# An antibody Fv against nucleoside-diphosphate kinase

The target is nucleoside-diphosphate kinase from *Aphidius gifuensis*.

Target sequence: MAENGKMTVSENNNKEKTLIMVKPDGVQRGLVGKIIQRYEEKGFKLVAIKMVWPTEELVKKHYAYHSEQPFFPALVKYICSGPVVAMVWEGFNAVKTGRIMLGTHTDFAPGTIRGDFCAHQIEKNITHGSHDLEAAKMEIKLWFSDKEIMNWTSWAEKWIYQ

Starting Fv, numbered sequentially along each chain: VH: QVQLVQSGAEVKKPGASVKLSCKASGYTSKNSHIHWVRQAPGQSLEWLGWINPDNGVTQYSQKFQDRVTITRDTSARTSYMELSSLRSGDTAVYFCARTEFRNSNNLKDYWGKGTLVTVSS VL: DIQMTQSPDSLAVSLGERATINCKSSQSLLSDESNGDLLAWYQQKPGQPPKVLIYWASNRASGVPDRFSASGSGTDFTLTISSLQAADVAVYYCHQRGPGLRTFGQGTKVEIK

Here is the predicted structure of the unmutated complex.
């Protein structure tokens, strides 16, 4: 148990980690529990969670790849406008699958988180998920210390994976 | 209007380091990154990394991260790119570039003329 | 790494004819925060630095002629030159500007047939 926080991010196969964040609008709309439920129902393991009112510095680092975009000041203002819930989920293909579960802003497919809960708005889309594995590694390190990442074993793992 | 002025051509031996400069005149955009991109003779463009000159945050290509360092001097409006442990495959023209959005519908892209670095024994 | 694959590697087109270049990314370039995919098209003429033609997958950059157009979303993108001119002889690159590492396609050389 003392070693639970030592596991590194980005393990292959069943140990891959991604950052999923509920944005300020998702928090204000009371969607945190519903989003957690979606990820647990899929069979992902929650290994970190915290509620944070992010600083501008943190948000600018998180979205640094957008810092040249004309919408960046509004994006920073939006994410800083209230508390967020940052989460780390672990499982097979967690980065790609985690994003598929969120859905896209263009089609709002029923059954995705955004398709079920978002109005037609690109800017206020309730959630964030890491785009790829490298982004996941960077984002997890940005939002969580190594000690905040729990290395626990779910007894359900053998029922979820072959 | 932004103009990017790069340092002059360099000739280096294998194992040496090179430090190139990129000076902006007429700098206007906050949060505009300075990108470093190289091109070996007859080959594709390779992105090396970026720096945000306002806060010093960098991101590097995985291929080059162990050998490249990008820095800036805010007062001189200059970015530097240093590449260490040079080898013949590093012979290329090295560009710096910036992108500036005046609004969502008006993008301007500024490139330096490039600096030739030749690595020969 | 997001891999960017262009096709064809080279293309010979008669003056005034249509040139079509395809680009495929190994991952979706659709941004959750922007209206357009994070893909740009660049033109590079001999002895010159690259010049941006298209950003956000389909938006022409300032000063780019109307004969250049681009389309696509997600992982599949196309640059079209509707009527090739001599000045369009160049190498064309797609470039992803998404999260993580930024990458270029291998380039497509366009020549006059």

All structures and effects described here are a model's predictions, plausible but untested by experiment.

## CDR-H1 and the light-chain loops

The first mutant changes VH N to R at position 31, S to D at 32 and H to Y at 33 (CDR-H1), plus VL D to T at 32 (CDR-L1). It is expected to be a far weaker binder. No reliable pose emerges, so only the old contacts offer clues. VH H33 hydrogen-bonds to target S67 and E68, and VL D32 forms salt bridges with target R99 and R114. Losing that charge may be costly, but no substitution can be singled out. The starting design remains the baseline.

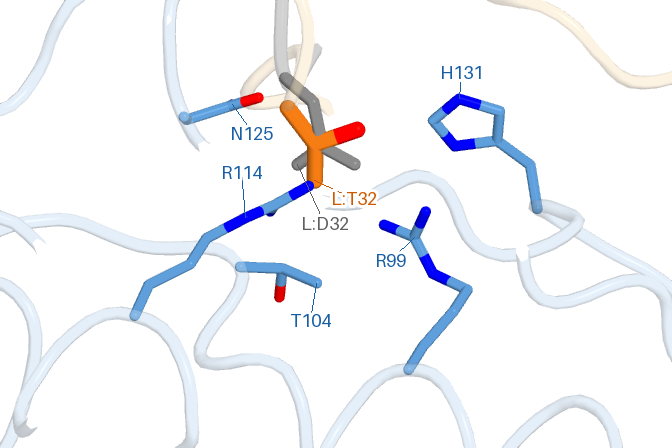
VL D to T at position 32 near target R99, R114 and N125, with the old side chain gray, the new one orange and the target blue. In every panel, a dashed line is a polar contact in that particular model; only those that persist from model to model count as bonds in the text.

The next mutant takes VH N to D at position 31 and H to K at 33, with VL G to R at 100 and L to R at 101 (CDR-L3). The modelled interface improves, and this becomes the baseline. VH D31 turns a marginal position into a salt bridge with target K60 and packs against S67 and F72. VH K33 pairs with target E68 and hydrogen-bonds to the backbone of A64 and Y65. The VL arginines reach target D132 and E134 from previously idle positions. Charge matching probably helps, though the credit cannot be divided.

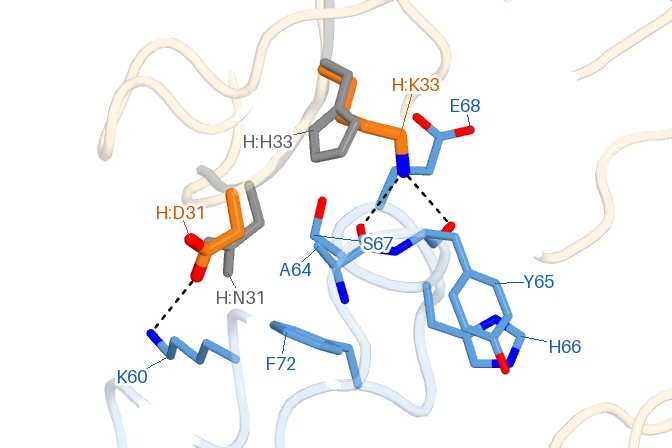
VH H to K at position 33 and N to D at 31, with target K60, A64, Y65, S67 and E68.

## CDR-H2 and CDR-L1

VH W to R at position 50 (CDR-H2) is predicted to weaken binding. The tryptophan rests on target A64, whereas arginine forms a salt bridge with E68. The pose shifts, and VH K33 loses its bond to the target Y65 backbone. Another charge pair apparently cannot replace the broad ring.

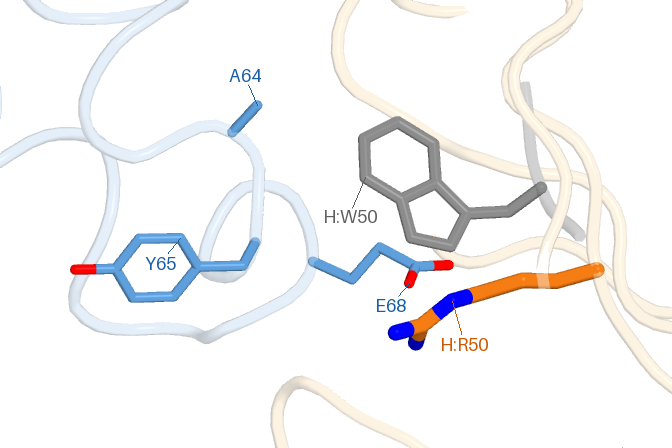
VH W to R at position 50, with target A64, Y65 and E68.

Combining VH N to V at position 52 with VL S to D at 31 is expected to help, and both are carried forward. VL D31 hydrogen-bonds to target H66, which the serine only grazes in the preceding baseline. VH V52 makes little contact itself, but its neighbours W50, N55 and V57 gain packing on target Y65, K61 and A64, respectively. Either the new bond or a better-seated CDR-H2 could be responsible.

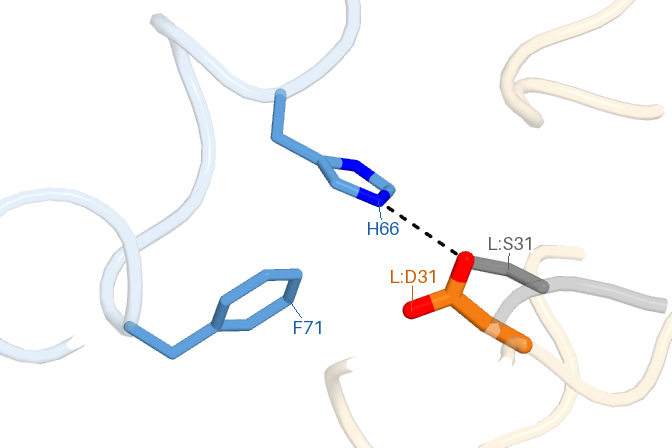
VL S to D at position 31, with target H66 and F71.

VH N to Y at position 103 (CDR-H3), together with VL E to R at 33, leaves predicted binding about the same, so the baseline stays. The tyrosine finds no lasting contact. VL E33 pairs with target K23 and hydrogen-bonds to H66. Arginine instead faces K23 with a like charge, but packs against F71, L75 and I122, which may compensate.

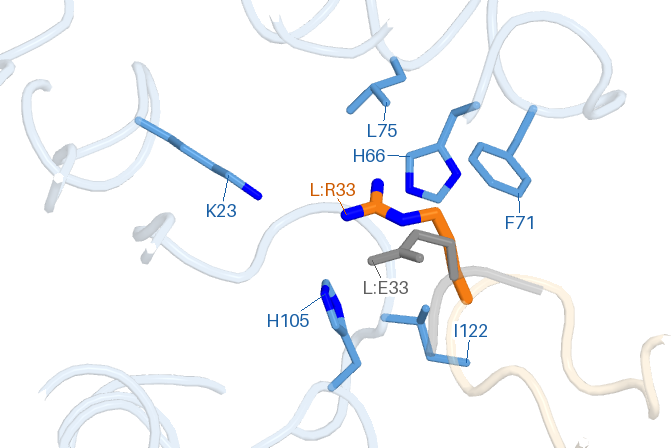
VL E to R at position 33, with the old binder laid onto the new pose, near target K23, F71, L75 and I122.

## VH position 33

On its own, VH K to D at position 33 is expected to hurt. Aspartate keeps a hydrogen bond to target S67, but loses those to the A64 and Y65 backbone and brings negative charge beside E68. VH D31 also loses its salt bridge with target K60. The site appears to prefer a long hydrogen-bond donor to a short acid.

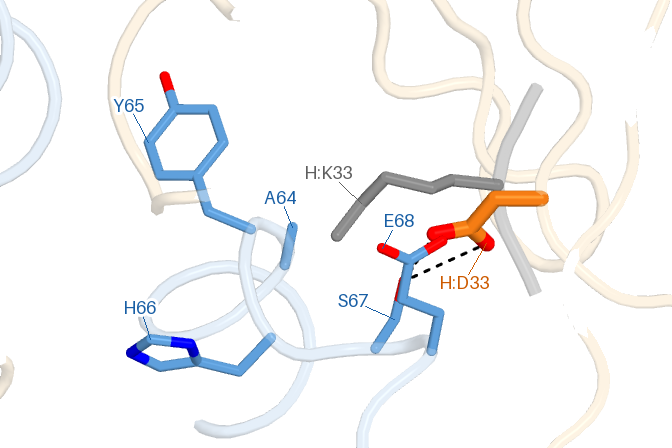
VH K to D at position 33, with target A64, Y65, S67 and E68.

Another mutant changes VH K to Q at position 33, with VL N to G at 35, P to T at 99 and R to P at 100. The modelled interface is essentially level with the baseline, which is retained. Glutamine reproduces lysine's bonds to target A64, Y65 and S67, suggesting that donating hydrogen bonds matters more than positive charge. VL G35 gives up contact with target H105, while VL T99 stays against H131 and VL P100 takes over packing on Y65.

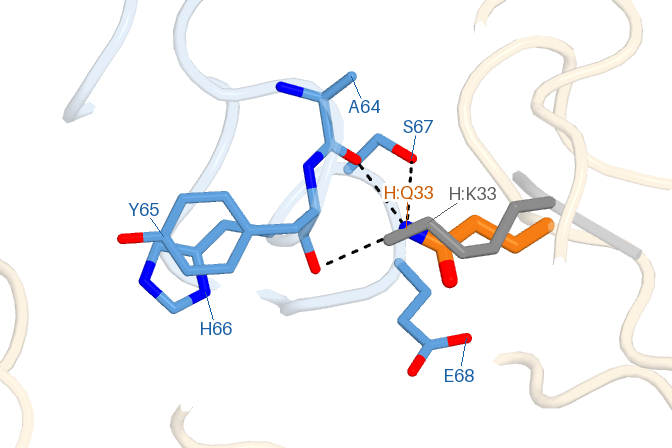
VH K to Q at position 33, with target A64, Y65, S67 and E68.

## Around target A64 and S67

VH V to L at position 52 is expected to give a weaker binder. Leucine packs on target A64 and S67, which valine only brushes, but the salt bridge between VL R97 and target E68 disappears. The added bulk may disturb the fit nearby.

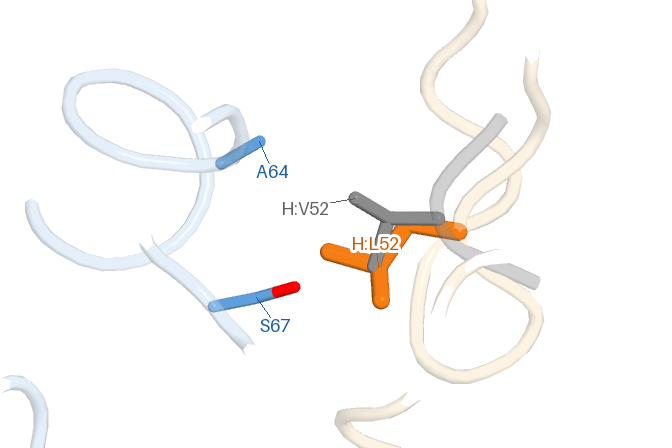
VH V to L at position 52, with target A64 and S67.

With VH V to S at position 52, the modelled interface also deteriorates. Serine has no steady target contact, and VL N35 loses its hydrogen bond to target H105. Taken with leucine, this suggests that a compact nonpolar residue suits the position.

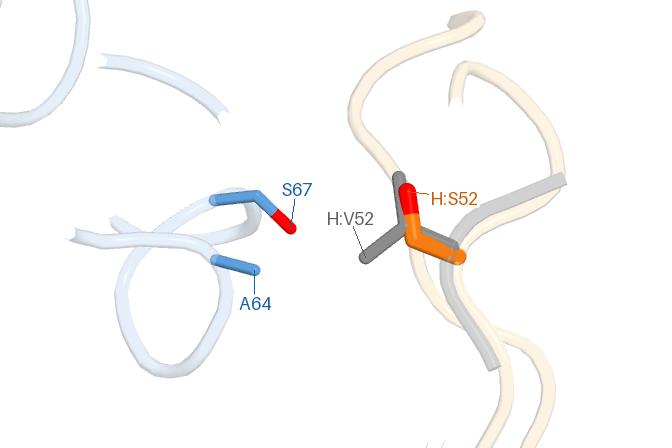
VH V to S at position 52, with target A64 and S67.

Pairing VH D to S at position 31 with VL S to T at 28 makes little predicted difference, and neither is kept. VH S31 loses the salt bridge with target K60, but still packs on S67 and F72 and adds a bond to the S67 backbone. The bridge therefore looks replaceable. VL position 28 is peripheral with either residue.

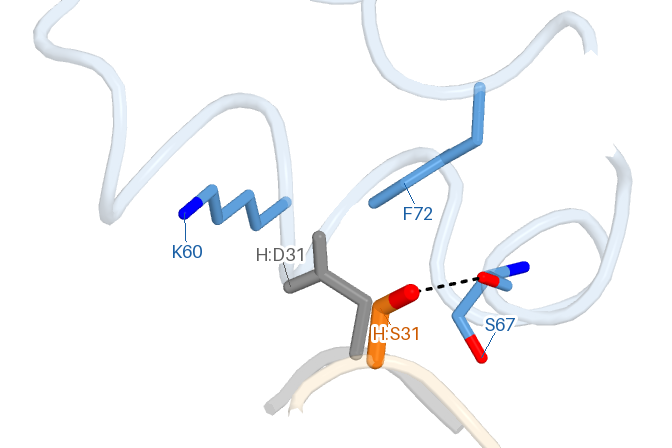
VH D to S at position 31, with target K60, S67 and F72.

VH W to M at position 50 plus N to W at 103 is predicted to weaken binding sharply. Neither new residue holds on to the target. The packing on target A64 and Y65 vanishes, along with hydrogen bonds to S67, H66 and H105. Given the arginine result, losing VH W50 is the likelier cause, although this mutant does not isolate it.

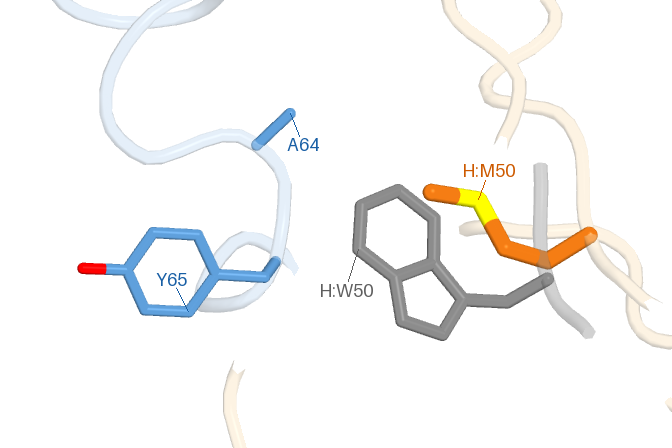
VH W to M at position 50, with target A64 and Y65.

## CDR-H3 and the surrounding loops

VH L to M at position 107 (CDR-H3) is predicted to strengthen binding and joins the baseline. Neither residue has a steady contact with the target, so the contacts do not explain the gain.

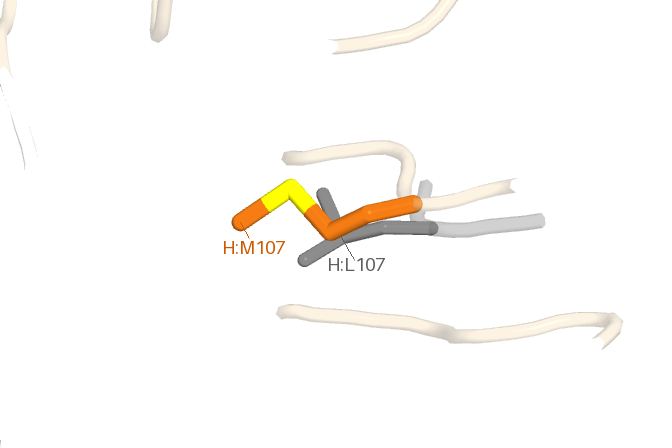
VH L to M at position 107, with no target residue close enough to draw.

Changing VH T to I at position 99 and F to G at 101 has no clear predicted effect, and the baseline stands. Glycine gives up the ring's packing on target Q69 and P70. Meanwhile VH I99 settles against target E68, VH M107 against P70 and VL W56 against F71, possibly offsetting the loss.

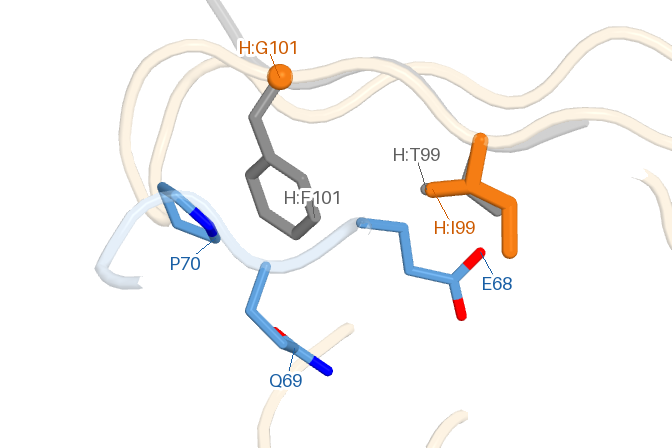
VH F to G at position 101 and T to I at 99, with target E68, Q69 and P70.

The next mutant combines VH W to Y at position 50 and S to Y at 104 with VL S to Q at 34 and R to V at 100. It is expected to be a weaker binder. VL Q34 adds packing on target H66, and VL V100 trades target D132 for E134, A135 and M138. However, the pose shifts, VH D31 loses target K60 and F72, and VH Y50 scarcely reaches A64 and Y65. VH Y104, like the serine, only skims target P70. The smaller ring at 50 may contribute to the decline.

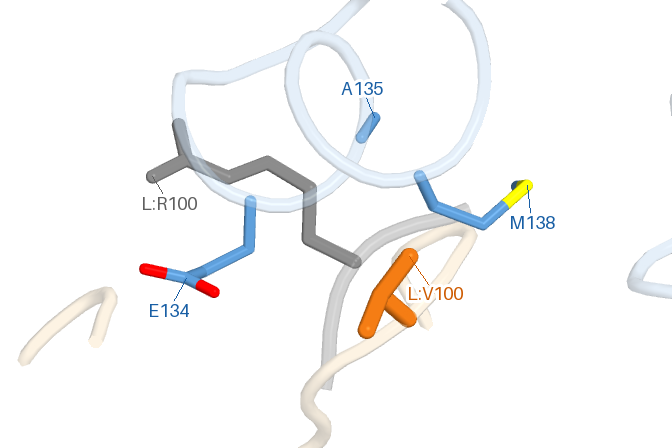
VL R to V at position 100, with the old binder laid onto the new pose, near target E134, A135 and M138.

VH D to N at position 31 and V to I at 52, with VL D to E at 31 and E to L at 33, are together expected to hurt. VH N31 keeps only a hydrogen bond to target K60, while VL E31 still bonds to H66. VL L33 packs among target Y63, F71 and L75 but cannot pair with K23. VH I52 presses on target A64 and S67 as its CDR-H2 neighbours lose packing, echoing the possible crowding by leucine.

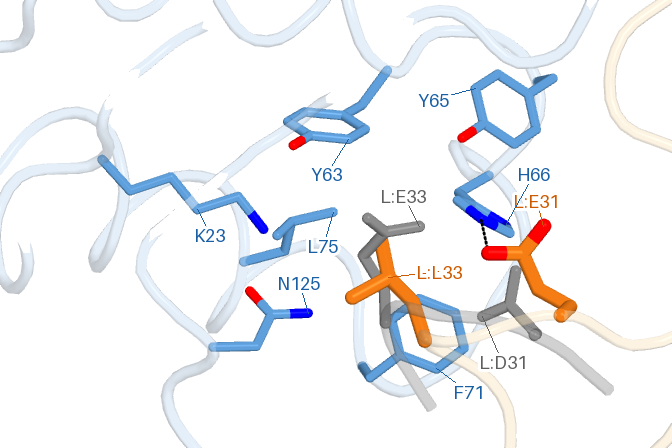
VL E to L at position 33 and D to E at 31, with target K23, Y63, H66, F71 and L75.

VH S to N at position 104 leaves the modelled interface effectively unchanged and is not adopted. Both small polar residues lie at the edge of target P70 without really engaging it.

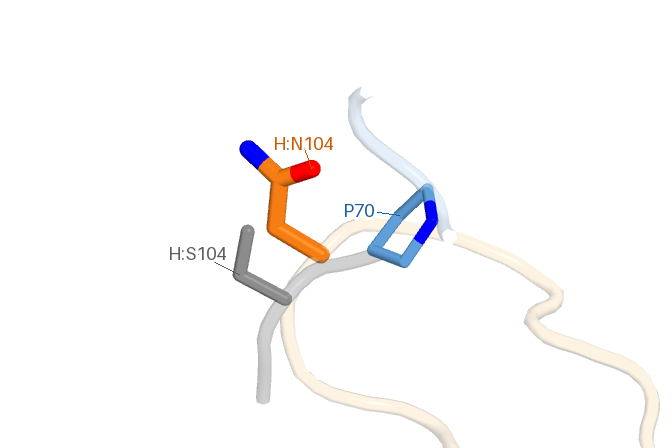
VH S to N at position 104, with target P70.

## The whole interface

The best design carries VH D31, K33, V52 and M107 with VL D31, R100 and R101. It is expected to be a far stronger binder than the starting Fv, and its interface is modelled with confidence.

Final sequence: VH: QVQLVQSGAEVKKPGASVKLSCKASGYTSKDSKIHWVRQAPGQSLEWLGWIVPDNGVTQYSQKFQDRVTITRDTSARTSYMELSSLRSGDTAVYFCARTEFRNSNNMKDYWGKGTLVTVSS VL: DIQMTQSPDSLAVSLGERATINCKSSQSLLDDESNGDLLAWYQQKPGQPPKVLIYWASNRASGVPDRFSASGSGTDFTLTISSLQAADVAVYYCHQRGPRRRTFGQGTKVEIK

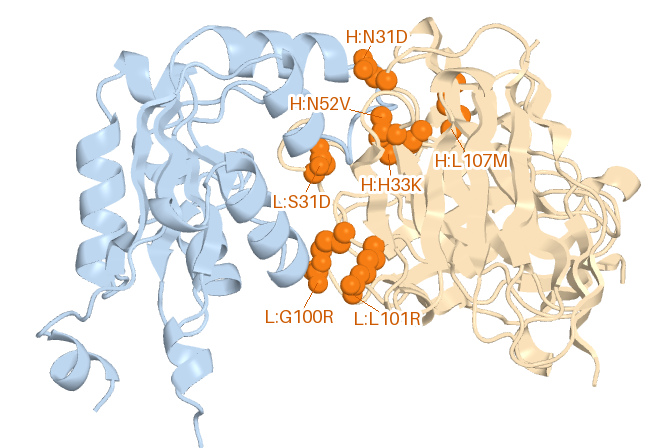
The final complex, with the target pale blue, the binder pale orange and side chains that differ from the start as orange spheres.

The predictions favor a binder that surrounds the target loop from A64 to F71. That means tryptophan at VH 50 against A64 and Y65, a compact valine at VH 52, and a long donor such as lysine or glutamine at VH 33. Target E68 is held by VH H35 and by VL R97 and R102. Methionine is preferred to leucine at VH 107, for reasons that remain unclear.

Around that core, the favored design matches charges. VL D32 meets target R99 and R114, VL E33 meets K23, VL D31 hydrogen-bonds to H66, and VL R101 meets E134. Some pairs appear dispensable, since mutants with VH S31 or VL R33 hold level.

The predictions argue against an acid at VH 33, replacing VH W50, and either a bulkier residue or serine at VH 52. Larger side chains at VH 103 and 104 gain no firm contact.